Scientist: The target is a PE family protein from Amycolatopsis: MNASAPDDVRALLARLHTQLRLLIPALTITEGGRQAEVLLARLRESTNEAARTLSAVEPIVLAAIEEALRHAVAREHDEARTELLNAYHRLSVLIHREPRREEAAHERTRRWSISDTHPRADTG

The starting nanobody, numbered sequentially along its chain, is: EVQLVESGGGLVQTGDSLRLSCAASGSISSVPSWAWFRQAPGKQRELVARVGTIFGPQYADFAKVRFTISRDTAKQTVYLQMSSLRPEDTAVYYCAVFPSSLDYWGQGTQVTVSS

Colleague: Every structure and binding outcome here is computed, and nothing is measured.

Scientist: What does F55N do in the binder's CDR2?

Colleague: Predicted binding is much weaker. Phe55 lies against the target's Arg44, Thr47, Asn48, Leu62, Glu66 and Leu69, and its backbone hydrogen-bonds to Glu66. The mutant has no reliable pose, probably because a small polar amide cannot cover that broad patch.

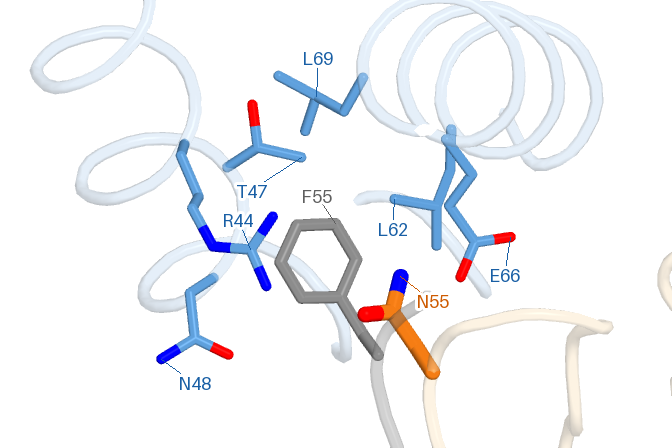
F55N is overlaid on the starting pose, with the old side chain gray, the new one orange and target residues, including Leu62, Glu66 and Leu69, blue. Here and below, any dashes link polar atoms that lie close in one sampled model; the discussion ignores those that don't recur across predictions.

Scientist: What about R50N with G52R, in the same loop?

Colleague: The pair is predicted to weaken binding greatly. Arg50 rests on the target's Ser55 and Leu62 and forms a salt bridge with Glu66, which the binder's Gly52 only grazes. Lost reach at 50 or crowding at 52 could be responsible, but no dependable pose emerges.

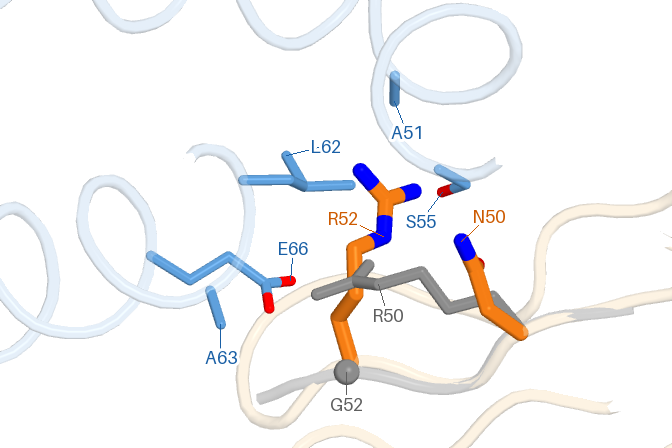
R50N and G52R are overlaid on the starting pose near target Ser55, Leu62 and Glu66.

Scientist: And I54L together with F98G?

Colleague: That mutant falls far behind in the prediction, with its placement uncertain. Ile54 in CDR2 contacts the target's Glu66 and hydrogen-bonds to it through the backbone, while Phe98 in CDR3 covers target Pro59 and Ile60. Glycine removes that hydrophobic cover, though either edit could be the cause.

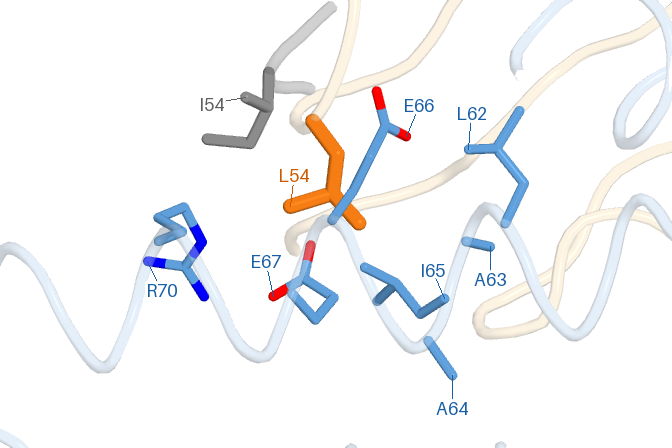
I54L is overlaid on the starting pose near target Glu66, Glu67 and Arg70.

Scientist: How does S33D fare in CDR1?

Colleague: It is predicted to impair binding severely, leaving no credible pose. Ser33 hydrogen-bonds to the target's Glu66, and aspartate would likely put two repelling carboxylates together.

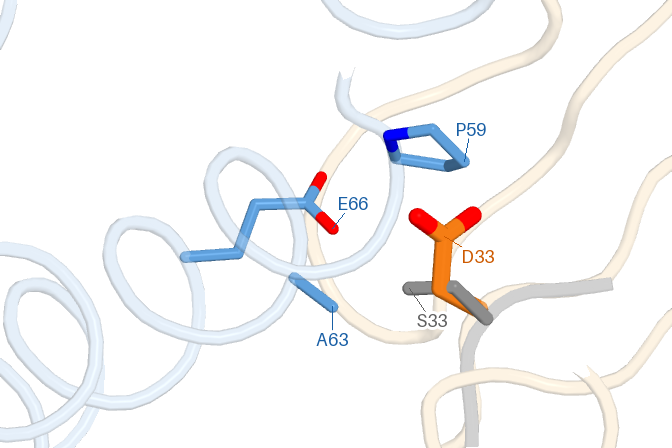
S33D is overlaid on the starting pose beside target Pro59, Ala63 and Glu66.

Scientist: What happens with Y59F and S100D?

Colleague: Predicted binding is weaker, and the pose is unresolved. Tyr59 in CDR2 just brushes the target's Arg52, while Ser100 in CDR3 hydrogen-bonds to target Glu83. Repulsion between acids is plausible again, but the lost tyrosine hydroxyl may also matter.

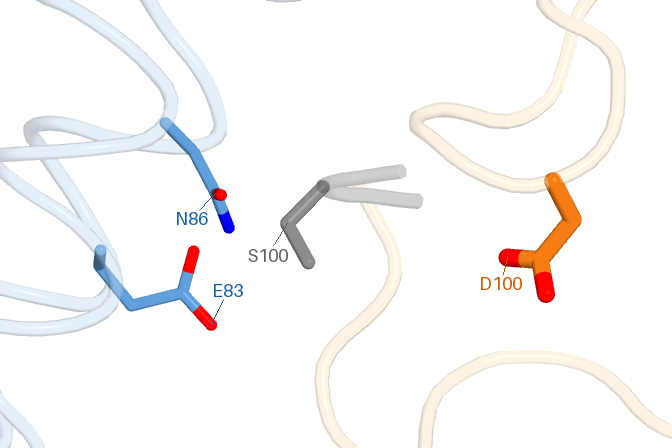
S100D is overlaid on the starting pose near target Glu83 and Asn86.

Scientist: Does an aromatic ring suit position 54, as in I54Y?

Colleague: This is expected to be a much weaker binder. Ile54 sits against the target's Glu66, and no trustworthy pose replaces that arrangement. The ring may not fit while keeping the backbone hydrogen bond.

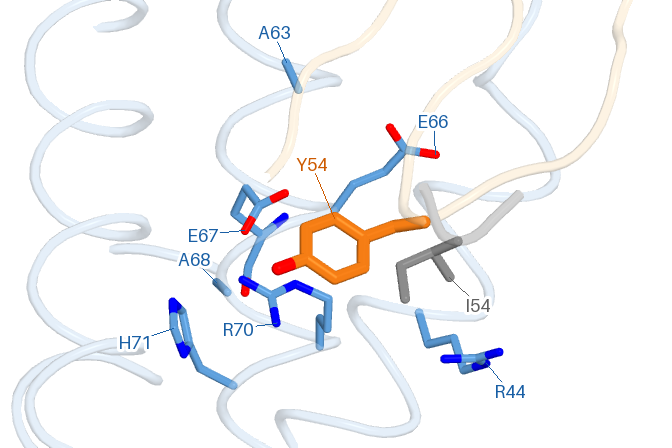
I54Y is overlaid on the starting pose near target Glu66, Glu67 and Arg70.

Scientist: And I54L alone?

Colleague: Predicted binding is far weaker here too, with no settled pose, so this edit is damaging even without F98G. Leucine matches isoleucine in size, which suggests that isoleucine's branching near the backbone helps it fit against the target's Glu66.

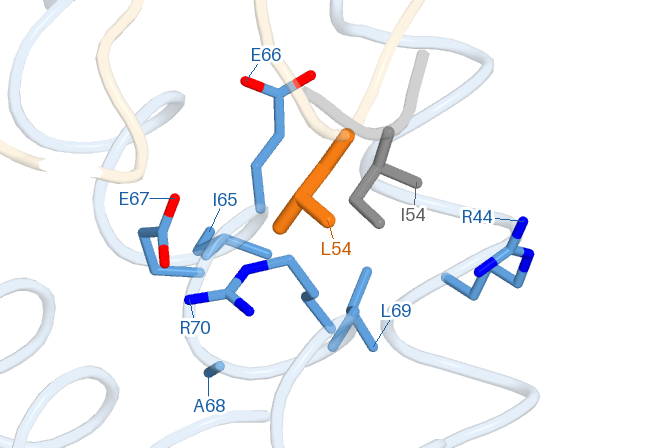
I54L is overlaid on the starting pose beside target Glu66, Leu69 and Arg70.

Scientist: What does G52I give?

Colleague: It is predicted to weaken binding sharply, and the mutant cannot be placed reliably. Gly52 hardly contacts the target's Glu66, but it may leave necessary room or allow a backbone shape that isoleucine resists.

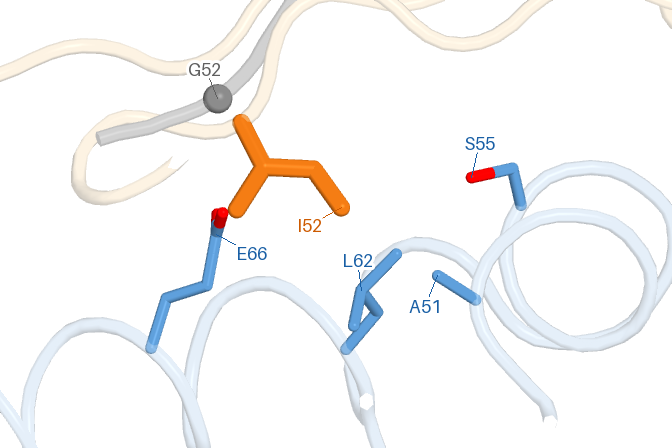
G52I is overlaid on the starting pose near target Leu62 and Glu66.

Scientist: How about V31T in CDR1?

Colleague: It is predicted to improve binding, and replaces the starting design as the incumbent. Val31 only skims the target's Glu67, whereas Thr31 hydrogen-bonds to both Glu67 and Arg70 and leans on Arg70. A hydroxyl on a similarly shaped side chain seems to suit this charged surface.

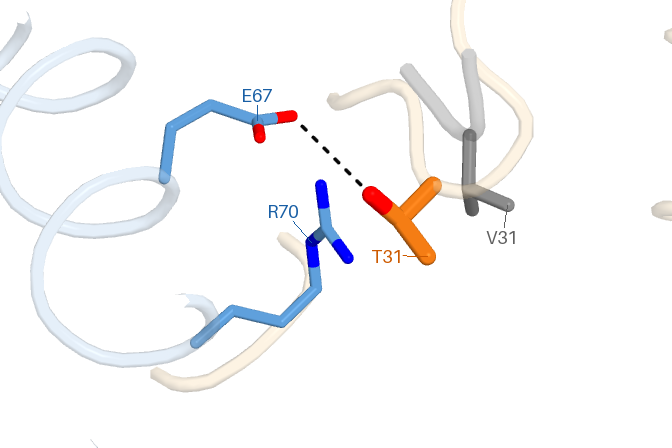
V31T is shown with target Glu67 and Arg70.

Scientist: What if the incumbent takes D103A in CDR3?

Colleague: The mutant comes out ahead in the prediction, so the edit stays. Asp103 makes little contact with the target's Ile60, but Ala103 nestles against it, and framework Phe37 gains contact with target Ile114. A methyl group is probably a better neighbor for isoleucine than a charge is.

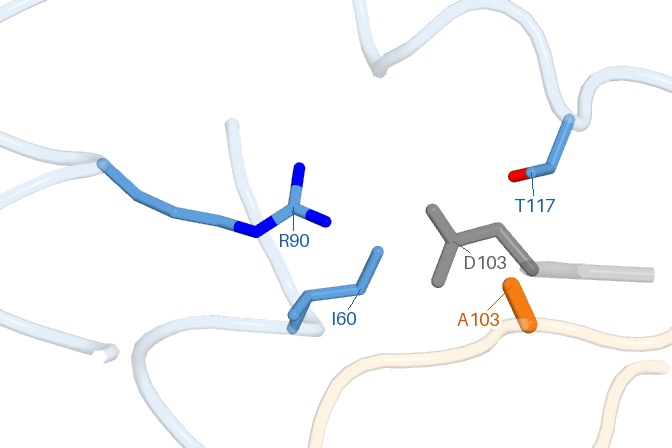
D103A is shown with target Ile60, Arg90 and Thr117.

Scientist: Next, what does R50I do?

Colleague: Predicted binding is far weaker than the incumbent's. Ile50 loses the salt bridge to the target's Glu66 and only grazes Ser55, Pro59 and Leu62, apparently lacking arginine's reach. The binder shifts, and despite some new contacts loses the hydrogen bonds from Thr31 to target Glu67 and from Phe55's backbone to Glu66.

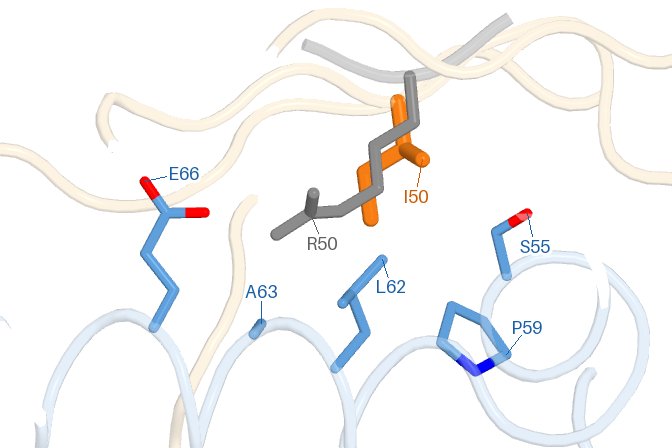
R50I is shown with target Ser55, Leu62 and Glu66.

Scientist: And R50W?

Colleague: Predicted binding is about unchanged, so the incumbent keeps Arg50. Trp50 forms no salt bridge but lies against the target's Ser55, Leu62 and Glu66, with contacts both gained and lost elsewhere. Filling this space may matter more than carrying a positive charge.

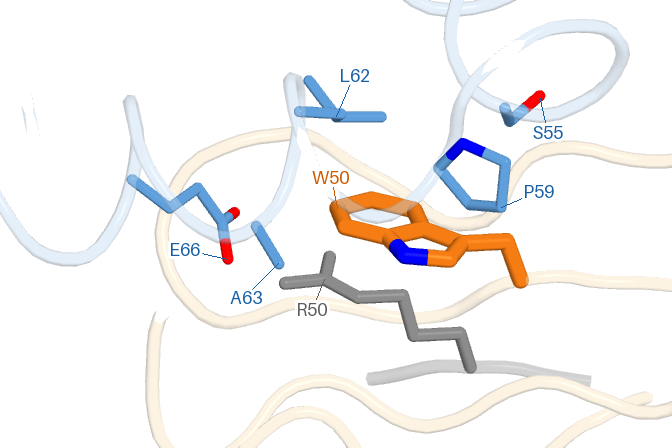
R50W is shown with target Ser55, Leu62 and Glu66.

Scientist: Where does F55T land?

Colleague: Far behind in the prediction. Thr55 keeps the backbone bond to the target's Glu66, adds another hydrogen bond to it and touches Ala51, but gives up the ring's broad contact. The binder's Thr31 also loses its hydrogen bonds. An extra polar link apparently cannot replace the aromatic surface.

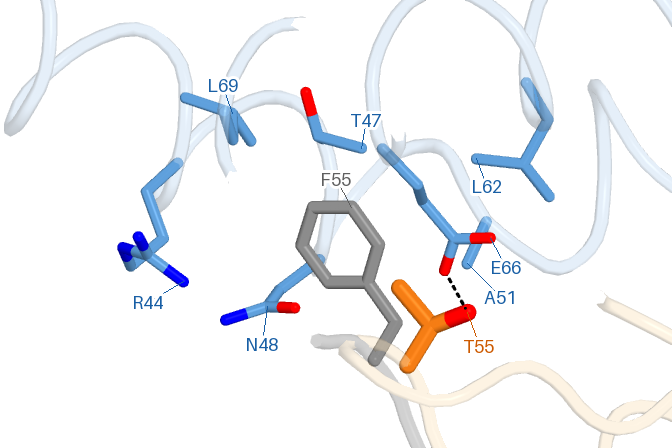
F55T is shown with target Ala51, Leu62, Glu66 and Leu69.

Scientist: What about L102R in CDR3?

Colleague: It is predicted to strengthen binding and joins the incumbent. Leu102 has no consistent target contact, and Arg102 only brushes target Ile60 and Thr117, which hardly explains the gain. The effect may be indirect: the binder's Ser100 now touches target Ala64 and makes a backbone hydrogen bond to Asn86. Meanwhile, Thr31 loses its bond to target Arg70, and Phe98 its contact with Ile60.

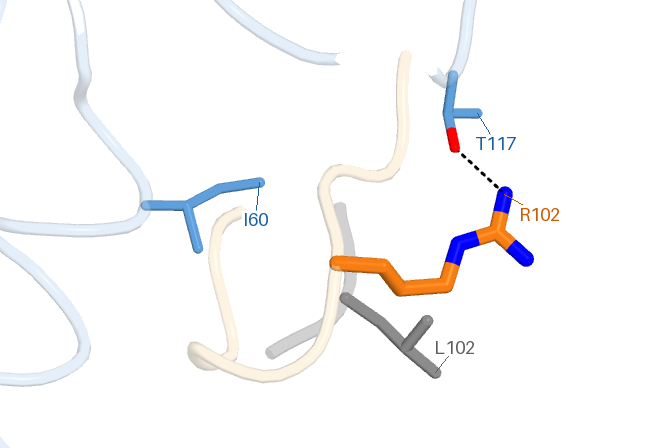
L102R is shown with target Ile60 and Thr117.

Scientist: How does G52D compare?

Colleague: It is expected to be a much weaker binder, with no convincing pose. Aspartate brings a negative charge near the target's Glu66. Since isoleucine also fares badly here, though, losing glycine's small size or flexibility may be the shared cause.

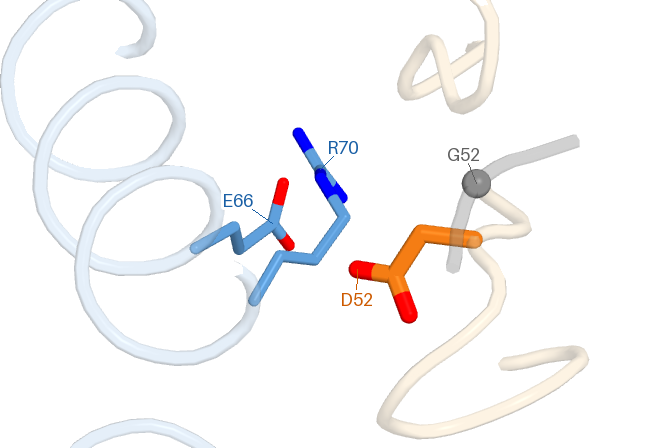
G52D is overlaid on the incumbent's pose near target Glu66 and Arg70.

Scientist: And T53S in CDR2 with P99Q in CDR3?

Colleague: Predicted binding is stronger, and both edits are carried forward. Thr53's backbone bond to the target's Glu66 gives way to faint Ser53 contacts with Glu66 and Arg70. Gln99 skims target Glu67, where Pro99 has no stable contact. The pose shifts, bringing the binder's Thr31 and Ile54 against Arg70 and restoring Thr31's hydrogen bond, while Ser100 loses its links to target Ala64, Glu83 and Asn86. That repositioning may explain the gain, but neither edit can be credited alone.

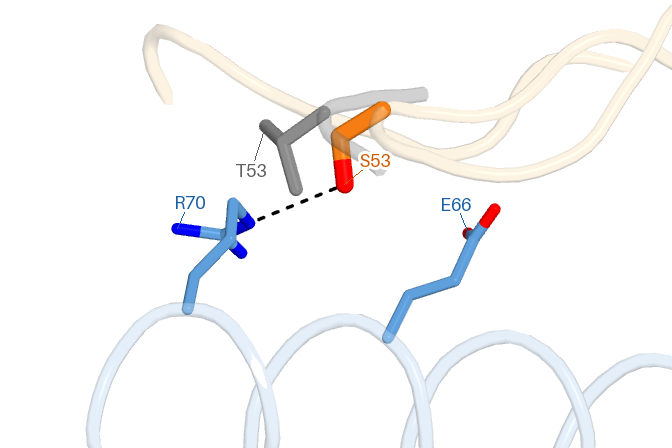
T53S is shown with target Glu66 and Arg70.

Scientist: What does the larger ring of F98W do?

Colleague: It is predicted to impair binding greatly. Phe98 covers the target's Pro59 and Ile60, whereas Trp98 leaves Pro59 for Ile60, Ala63 and Ala64. The extra bulk seems to displace the binder, separating Thr31 from target Arg70 and framework Leu47 from target Ala56.

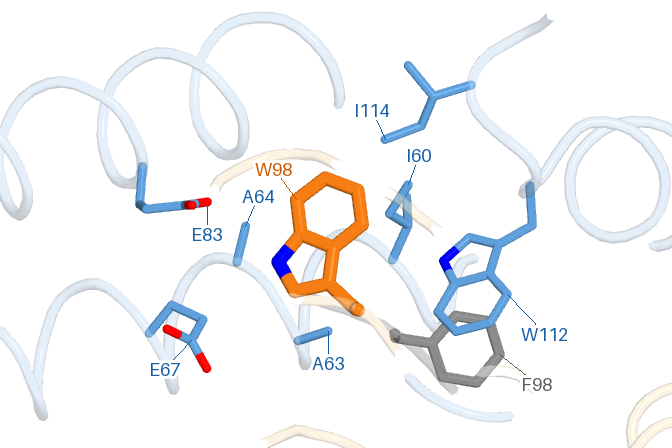
F98W is shown with target Ile60, Ala63 and Ala64.

Scientist: And A103N?

Colleague: It comes out behind in the prediction. Ala103 sits against the target's Ile60, but Asn103 holds no steady contact, and the pose moves. Like the original aspartate, a larger polar group seems ill suited to this hydrophobic spot.

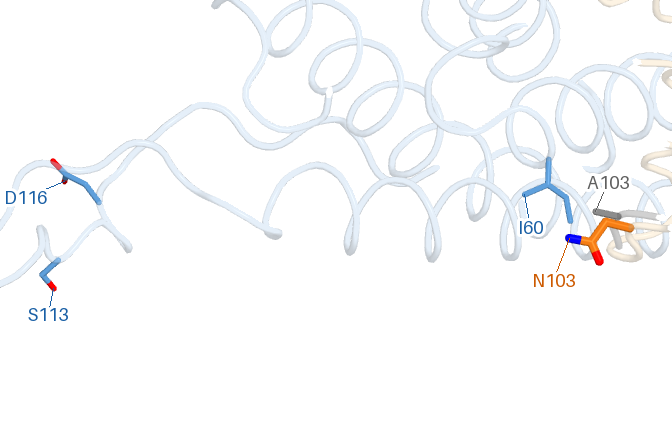
A103N is shown with target Ile60, Ser113 and Asp116.

Scientist: Which design is best overall?

Colleague: The incumbent with V31T, T53S, P99Q, L102R and D103A. It has a confidently modelled interface and is expected to be a far stronger binder than the start. Its sequence is: EVQLVESGGGLVQTGDSLRLSCAASGSISSTPSWAWFRQAPGKQRELVARVGSIFGPQYADFAKVRFTISRDTAKQTVYLQMSSLRPEDTAVYYCAVFQSSRAYWGQGTQVTVSS

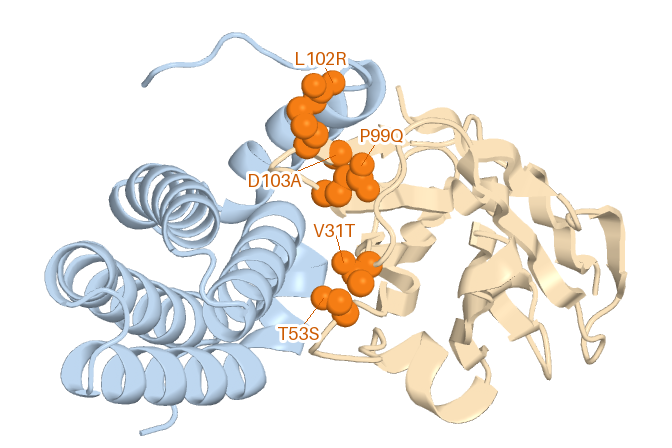
The final complex shows the target in pale blue, the binder in pale orange and the side chains that differ from the start as orange spheres.

Scientist: So what does this target want from a binder?

Colleague: The predictions favor a CDR2 fitted closely around the target's Glu66. That means an aromatic Phe55 covering the patch that includes target Leu62 and Leu69, the branched shape of Ile54, and glycine at binder position 52. Binder position 50 wants a large side chain, either arginine or tryptophan.

Around that core, they favor Thr31's hydroxyl near target Arg70, Phe98 over target Pro59 and Ile60, and a small nonpolar Ala103 beside Ile60. Arg102 and the Ser53 and Gln99 pair are favored too, for less clear reasons.

On the binder, the predictions argue against acids at 33 and 52, and possibly 100, all near target glutamates. They also disfavor shrinking 50 or 55, reshaping 54, enlarging 52 or 98, and putting aspartate or asparagine at 103.